# Mutating a minibinder against a sigma-70 region 2 protein

The target is an RNA polymerase sigma-70 region 2 domain-containing protein from Mucilaginibacter.

Target sequence: MLFYTDLSDFELIALIKKDDSNAYKEIYYRYTGILYTHAYSKLQDREEAKDVVQDVFSYLWSRRATIEFQINVSGYLYQSLRNKILK

Starting binder sequence: SIEDLSREEMLEIIKIIFKKLESFFKENNATEAELNRLREIYRDHVENVKAAKDKDELVDYFGAFLDAAVFAYMRFVEKLNQ

Co-folded model of the target and the binder:
Amino acid sequence: MLFYTDLSDFELIALIKKDDSNAYKEIYYRYTGILYTHAYSKLQDREEAKDVVQDVFSYLWSRRATIEFQINVSGYLYQSLRNKILK
Amino acid sequence: SIEDLSREEMLEIIKIIFKKLESFFKENNATEAELNRLREIYRDHVENVKAAKDKDELVDYFGAFLDAAVFAYMRFVEKLNQ
């Protein structure tokens, strides 16, 4: 049996689409720190950076059934973050 | 600075960092799953950097790789120290 940490991003997304909150937690663990670092580099404000990163993950979860990835999960998350920063 | 690098220079730096990390993981008995995750990070960010539409996206994806590489390294080292 594979642990969630052993799964690829796409395998985790497939589980997230089936409402698997543990797969969602693993994606969050993989990306929250690096998205925060990126958001902070653009915003220079800790609370704003935390807020936009939270928005990226909230959107991922709420839209999980319908999201389609153009390239890969990393690219999707960074584009989502970029779009939320520009607002 | 990162903003002075061309796409080609970024891809070469990504390759160098990946090769060093992959060697370090192998020398320290990384599982196949750990190596596959590192390879996934490498492939995805090479793909993103190649597909970047403008300089801003290019810089973002390159920075994303650097951060992901540091995170993967730190996660692996934390495991080794347990």
């Amino acid at each position: 049996m594979l642990f969630y940490t052993d799964l690829s991003d796409f395998e985790l997304i497939a589980l997230i689409k089936k409402d698997d909150s543990n797969a969602y937690k693993e994606i969050y663990y993989r990306y929250t720190g690096i998205l925060y670092t990126h958001a902070y580099s653009k915003l220079q404000d800790r609370e704003e950076a935390k807020d936009v990163v939270q928005d990226v993950f909230s959107y991922l979860w709420s839209r999980r059934a319908t999201i389609e990835f153009q390239i890969n999960v990393s690219g999707y998350l960074y584009q989502s973050l970029r779009n939320k920063i520009l607002k | 600075s990162i903003e002075d690098l061309s796409r080609e220079e970024m891809l070469e730096i990504i390759k160098i960092i990946f090769k060093k990390l992959e060697s370090f993981f192998k020398e320290n008995n990384a599982t196949e799953a750990e190596l596959n995750r590192l390879r996934e990070i490498y492939r995805d960010h090479v793909e993103n950097v190649k597909a970047a539409k403008d300089k801003d996206e290019l810089v973002d994806y390159f920075g994303a790789f650097l951060d992901a590489a540091v995170f993967a390294y730190m996660r692996f080292v934390e495991k080794l120290n347990q």

All structures and binding effects here are computed predictions, and none has been measured.

## Trial 1: D67→G

Think of D67→G as a predicted upgrade to binding over the starting design. In the binder's helix 3, D67 rests against target I34, which the glycine only grazes. Since the mutation adds no contact, the benefit probably comes from removing a charged group from beside a hydrophobic side chain. This variant becomes the incumbent, the best design so far and the base for further mutation.

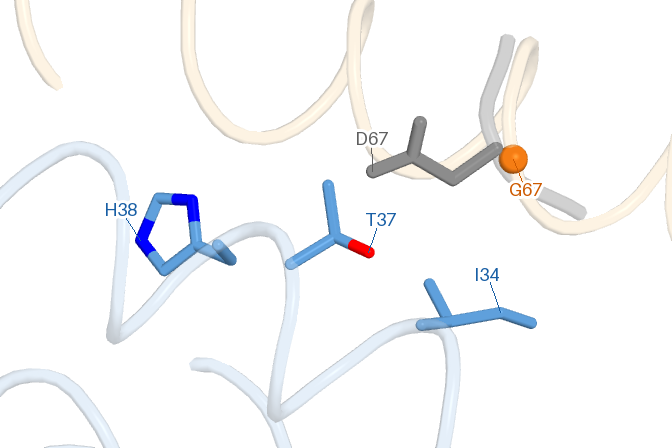
D67→G, with the old residue in gray, the new one in orange, and target I34, T37 and H38 in blue. Dashes in these pictures mark polar contacts in a single prediction; the text follows the consensus of the predictions, so the two can differ.

## Trial 2: R37→E

One would expect the R37→E variant to bind far more weakly than the incumbent. R37, in the binder's helix 2, forms a salt bridge with target D9 and lies against target R30 despite their like charges. Glutamate holds no lasting contact, plausibly because D9 repels it. Nearby, binder A33 leaves target D6, and binder E40 loses its packing against target S8 and its hydrogen bond to the D9 backbone. The incumbent keeps R37.

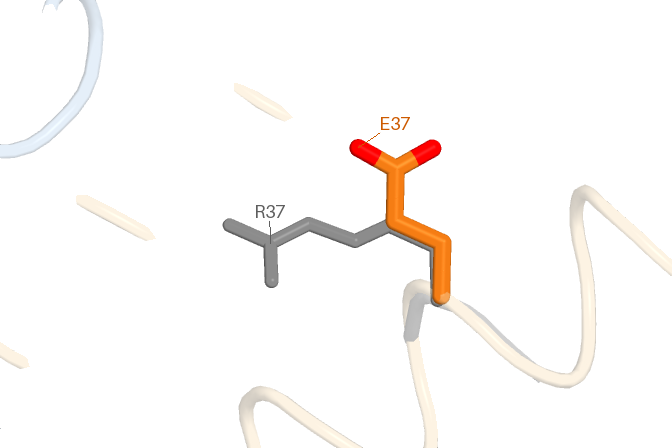
R37→E, with the old binder laid onto the new pose and no target residue near enough to draw.

## Trial 3: D44→L

Introducing D44→L into the binder sharply decreases its predicted affinity. D44, in helix 2, sits against target loop residue N72 and shares a backbone hydrogen bond with it, while lying close to the like charge of target D9. The leucine variant cannot be placed reliably on the target, so its contacts offer no explanation. This spot may need a small polar residue more than it needs relief from repulsion. D44 stays.

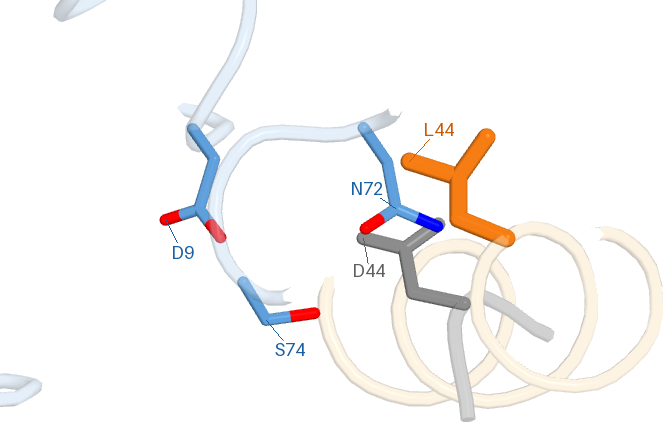
D44→L with target D9, N72 and S74.

## Trial 4: N48→L

Think of N48→L as an upgrade to modelled binding. In the binder's helix 2, N48 hydrogen-bonds to target N72, whereas leucine nestles among target I71, N72, S74, G75 and Y78, where a loop runs into a helix. Covering this patch with a nonpolar side chain appears to be worth more than the hydrogen bond.

Elsewhere, binder H45 gains packing and a hydrogen bond with target Y78, and binder E40 gains a salt bridge with target R30. Binder E57 loses a hydrogen bond to target Q79, and binder F71 comes away from target Y29 and R30. The new incumbent carries N48→L/D67→G.

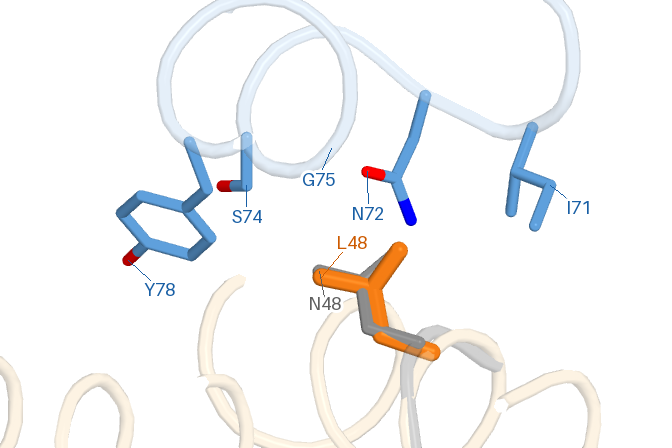
N48→L with target I71, N72, S74, G75 and Y78.

## Trial 5: L48→Y

One would expect the L48→Y variant to bind about as tightly as the incumbent. Tyrosine still covers target S74, G75 and Y78, and adds hydrogen bonds to S74 and the G75 backbone, but gives up leucine's contact with target I71 and N72. Among other shifts, binder R37 gains a hydrogen bond to target Y31 while binder E40 loses its salt bridge with target R30. The gains and losses seem to cancel, and L48 stays.

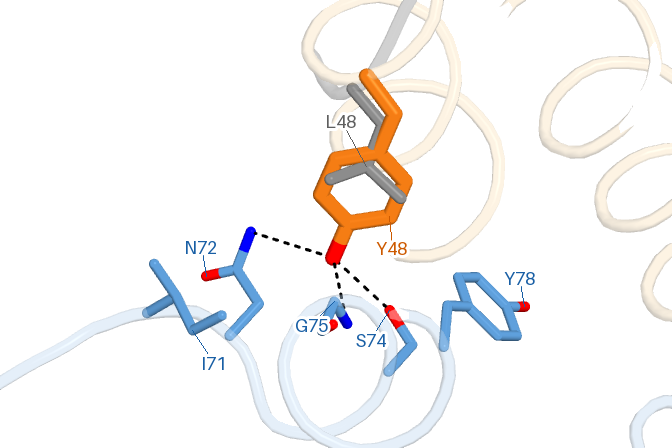
L48→Y with target I71, N72, S74, G75 and Y78.

## Trial 6: R37→K

Introducing R37→K into the binder decreases its computed affinity. Lysine preserves the positive charge but keeps neither the salt bridge with target D9 nor the packing against target R30. Binder A33 and E40 also lose contacts with target D6, S8 and D9. Charge alone therefore seems insufficient, and arginine's longer reach and flat guanidinium group may be what fits here. The incumbent is unchanged.

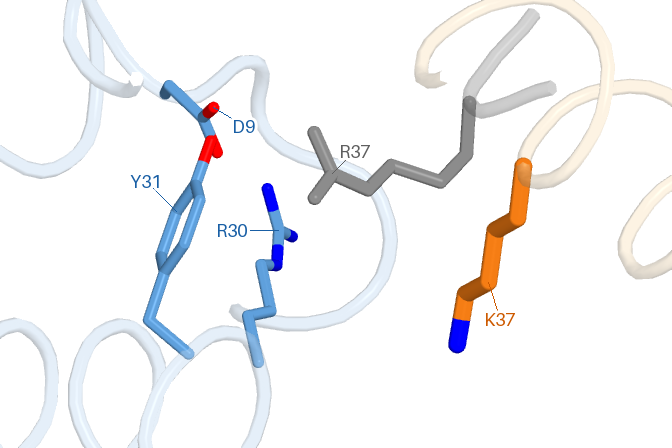
R37→K with target D9, R30 and Y31.

## Trial 7: L48→A

Think of L48→A as a large downgrade to predicted binding. Alanine only brushes target I71 and N72, and no longer reaches target S74, G75 or Y78. The contacts that arrived with leucine, binder H45 with target Y78 and binder E40 with target R30, also disappear. Given that leucine and tyrosine fare alike, the position appears to need enough bulk to cover the patch. L48 is retained.

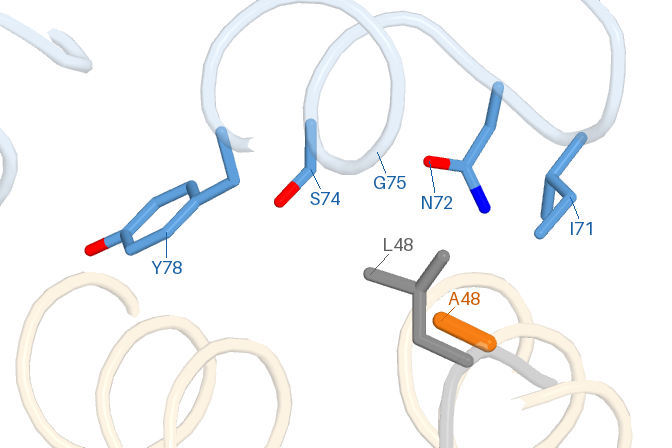
L48→A with target I71, N72, S74, G75 and Y78.

## Trial 8: A64→K

One would expect the A64→K variant to bind much more weakly than the incumbent. A64, in the binder's helix 3, sets its methyl group against target Y78. With lysine there is no dependable model of the complex. A likely reason is that a long, charged side chain has no room where the helix passes so close to the target. The mutation is dropped.

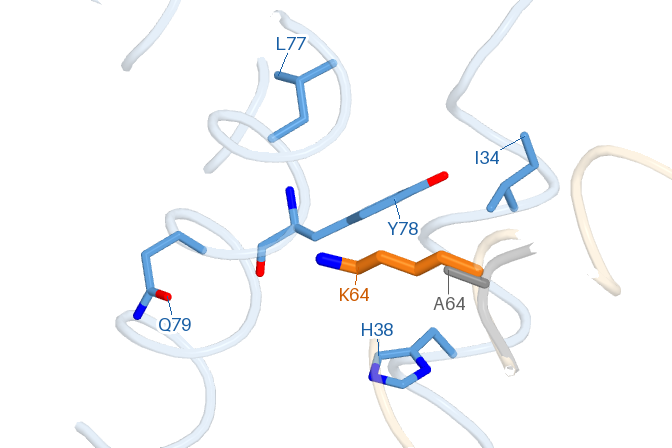
A64→K laid onto the earlier design's pose, with target I34, H38, L77, Y78 and Q79.

## Trial 9: G67→I

Introducing G67→I into the binder increases its predicted affinity. The incumbent's glycine has no persistent contact with the target, while isoleucine reaches from helix 3 to pack against I34, T37 and H38 on a target helix. Read with trial 1, this suggests that the surface welcomes a side chain as long as it offers nonpolar packing, which aspartate does poorly. Replacing glycine may also steady the binder's helix. The incumbent now carries N48→L/D67→I relative to the start.

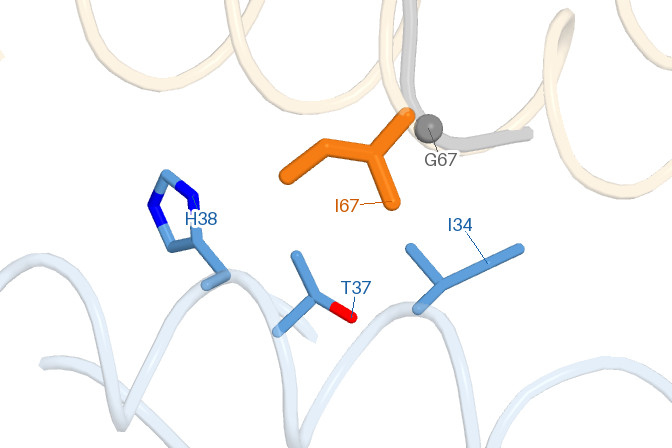
G67→I with target I34, T37 and H38.

## Trial 10: E40→N

Think of E40→N as a severe downgrade to modelled binding. E40, in the binder's helix 2, lies against target S8 and D9, hydrogen-bonds to the D9 backbone and forms a salt bridge with target R30. The asparagine variant has no convincing placement on the target. Being shorter and neutral, asparagine cannot form the salt bridge and may fall short of the backbone. E40 stays.

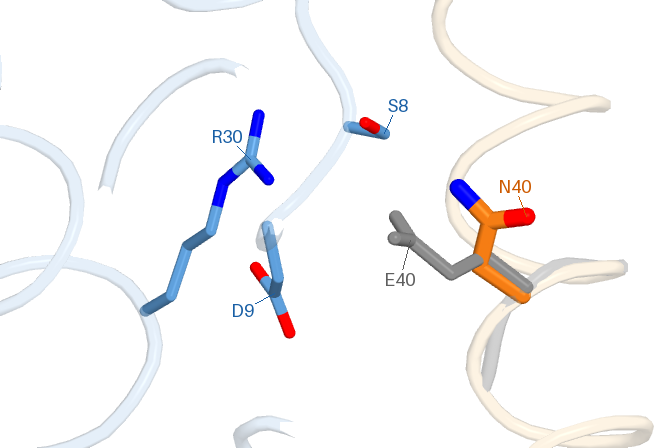
E40→N laid onto the earlier design's pose, with target S8, D9 and R30.

## Trial 11: A33→N

One would expect the A33→N variant to bind roughly as tightly as the incumbent. A33, in the binder's helix 2, touches target D6. Asparagine keeps that contact and adds a hydrogen bond to D6, but binder E40 loses its salt bridge with target R30. The new bond may be offset by that loss, or may gain little over bonding to water. The incumbent keeps A33.

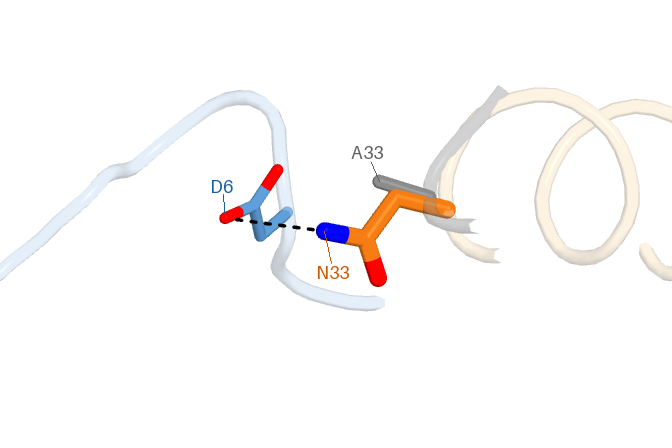
A33→N with target D6.

## Trial 12: E40→R

Introducing E40→R into the binder greatly decreases its computed affinity. The salt bridge with target R30 gives way to two positive charges close together, and the contacts with target S8 and D9 vanish. Binder A33 also parts from target D6, and binder D60 from target H38. Although the nearby acidic D9 might seem to invite a positive residue, its backbone and R30 apparently matter more, and both suit a carboxylate. The mutation is not kept.

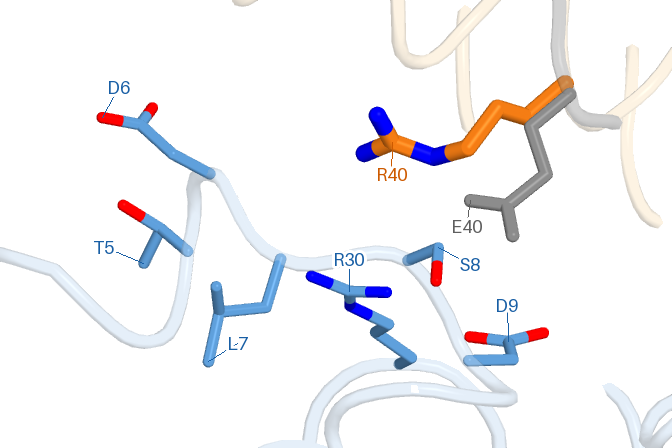
E40→R with target T5, D6, L7, S8, D9 and R30.

## Trial 13: A64→G

Think of A64→G as a roughly neutral mutation for predicted binding. Glycine gives up alanine's contact with target Y78 and makes a backbone hydrogen bond with target H38. Binder D60 likewise trades its packing against H38 for a backbone hydrogen bond. Set beside the lysine result, this suggests that small size matters more here than the methyl contact itself. A64 remains in the incumbent.

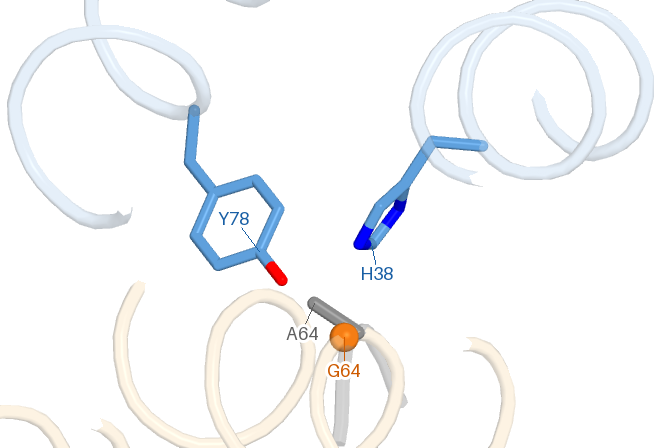
A64→G with target H38 and Y78.

## Trial 14: R37→N

One would expect the R37→N variant to bind far more weakly than the incumbent. No trustworthy bound arrangement emerges, so there are no new contacts to compare. A short, neutral amide presumably replaces neither arginine's salt bridge with target D9 nor its packing against target R30. R37 is retained.

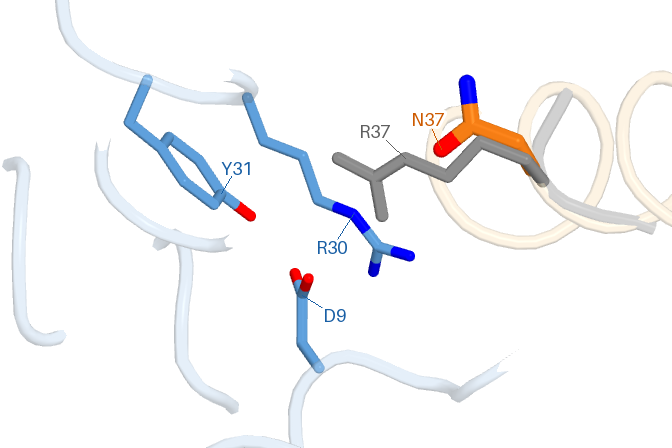
R37→N laid onto the earlier design's pose, with target D9, R30 and Y31.

## Trial 15: R37→A

Introducing R37→A into the binder steeply decreases its predicted affinity. Alanine holds on to neither D9 nor R30 of the target. Binder A33 also loses target D6, and binder E40 loses its salt bridge with R30. Because alanine adds no charge or bulk and suits a helix, the penalty most likely reflects the loss of arginine's own interactions. The incumbent stands.

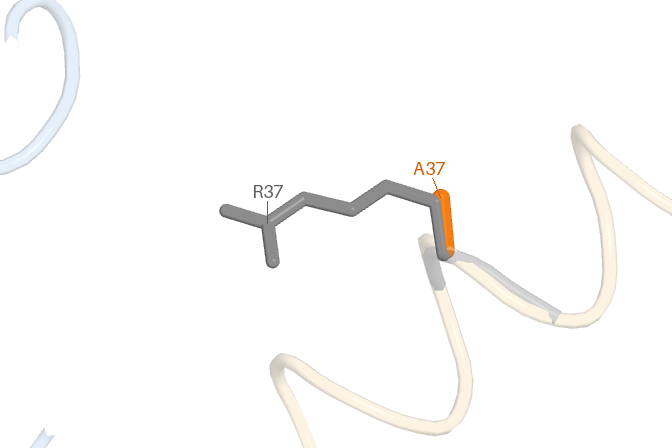
R37→A, with the old binder laid onto the new pose and no target residue near enough to draw.

## Trial 16: E40→I

Think of E40→I as a major downgrade to expected binding. Where glutamate engages target S8, D9 and R30, isoleucine finds no stable partner. Packing is also lost between binder A33, D60 and R75 and target D6, H38 and Y29, respectively. A branched hydrocarbon side chain offers neither a hydrogen bond nor a charge, which probably makes it a poor match for this polar site. The incumbent keeps E40.

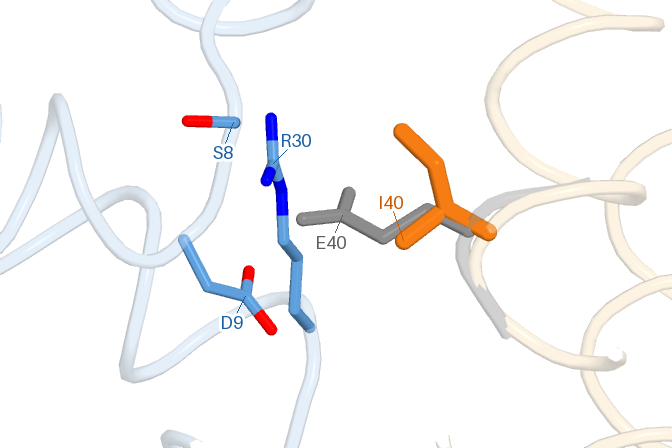
E40→I with target S8, D9 and R30.

## The resulting design

The best design overall is N48→L/D67→I. It is predicted to bind far better than the starting design, and its interface is modelled with confidence.

Final binder sequence: SIEDLSREEMLEIIKIIFKKLESFFKENNATEAELNRLREIYRDHVELVKAAKDKDELVDYFGAFLIAAVFAYMRFVEKLNQ

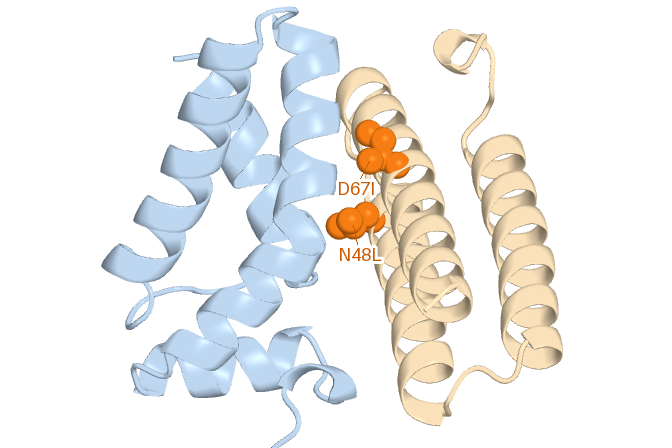
The whole final complex, with the target in pale blue, the binder in pale orange, and the side chains from N48→L/D67→I as orange spheres.

## What this target wants from a binder

The predictions favor substantial, uncharged side chains at two binder positions. At 48, leucine covers the target patch from I71 to Y78, and tyrosine does about as well, while asparagine and alanine fall short. At 67, isoleucine against target I34, T37 and H38 is preferred to glycine, and glycine to aspartate.

Around target D9 and R30, the predictions favor a specific charged pair on the binder, arginine at 37 and glutamate at 40. Every replacement tried at either position lowers predicted affinity, even lysine for arginine. Binder position 33 is more forgiving and takes alanine or asparagine.

Elsewhere on the binder, they favor aspartate over leucine at 44, beside target N72, and a small residue, alanine or glycine, at 64. The changes they warn against are disturbing the charged pair, shrinking position 48, putting lysine at 64, and placing hydrophobic side chains at the polar positions 40 and 44.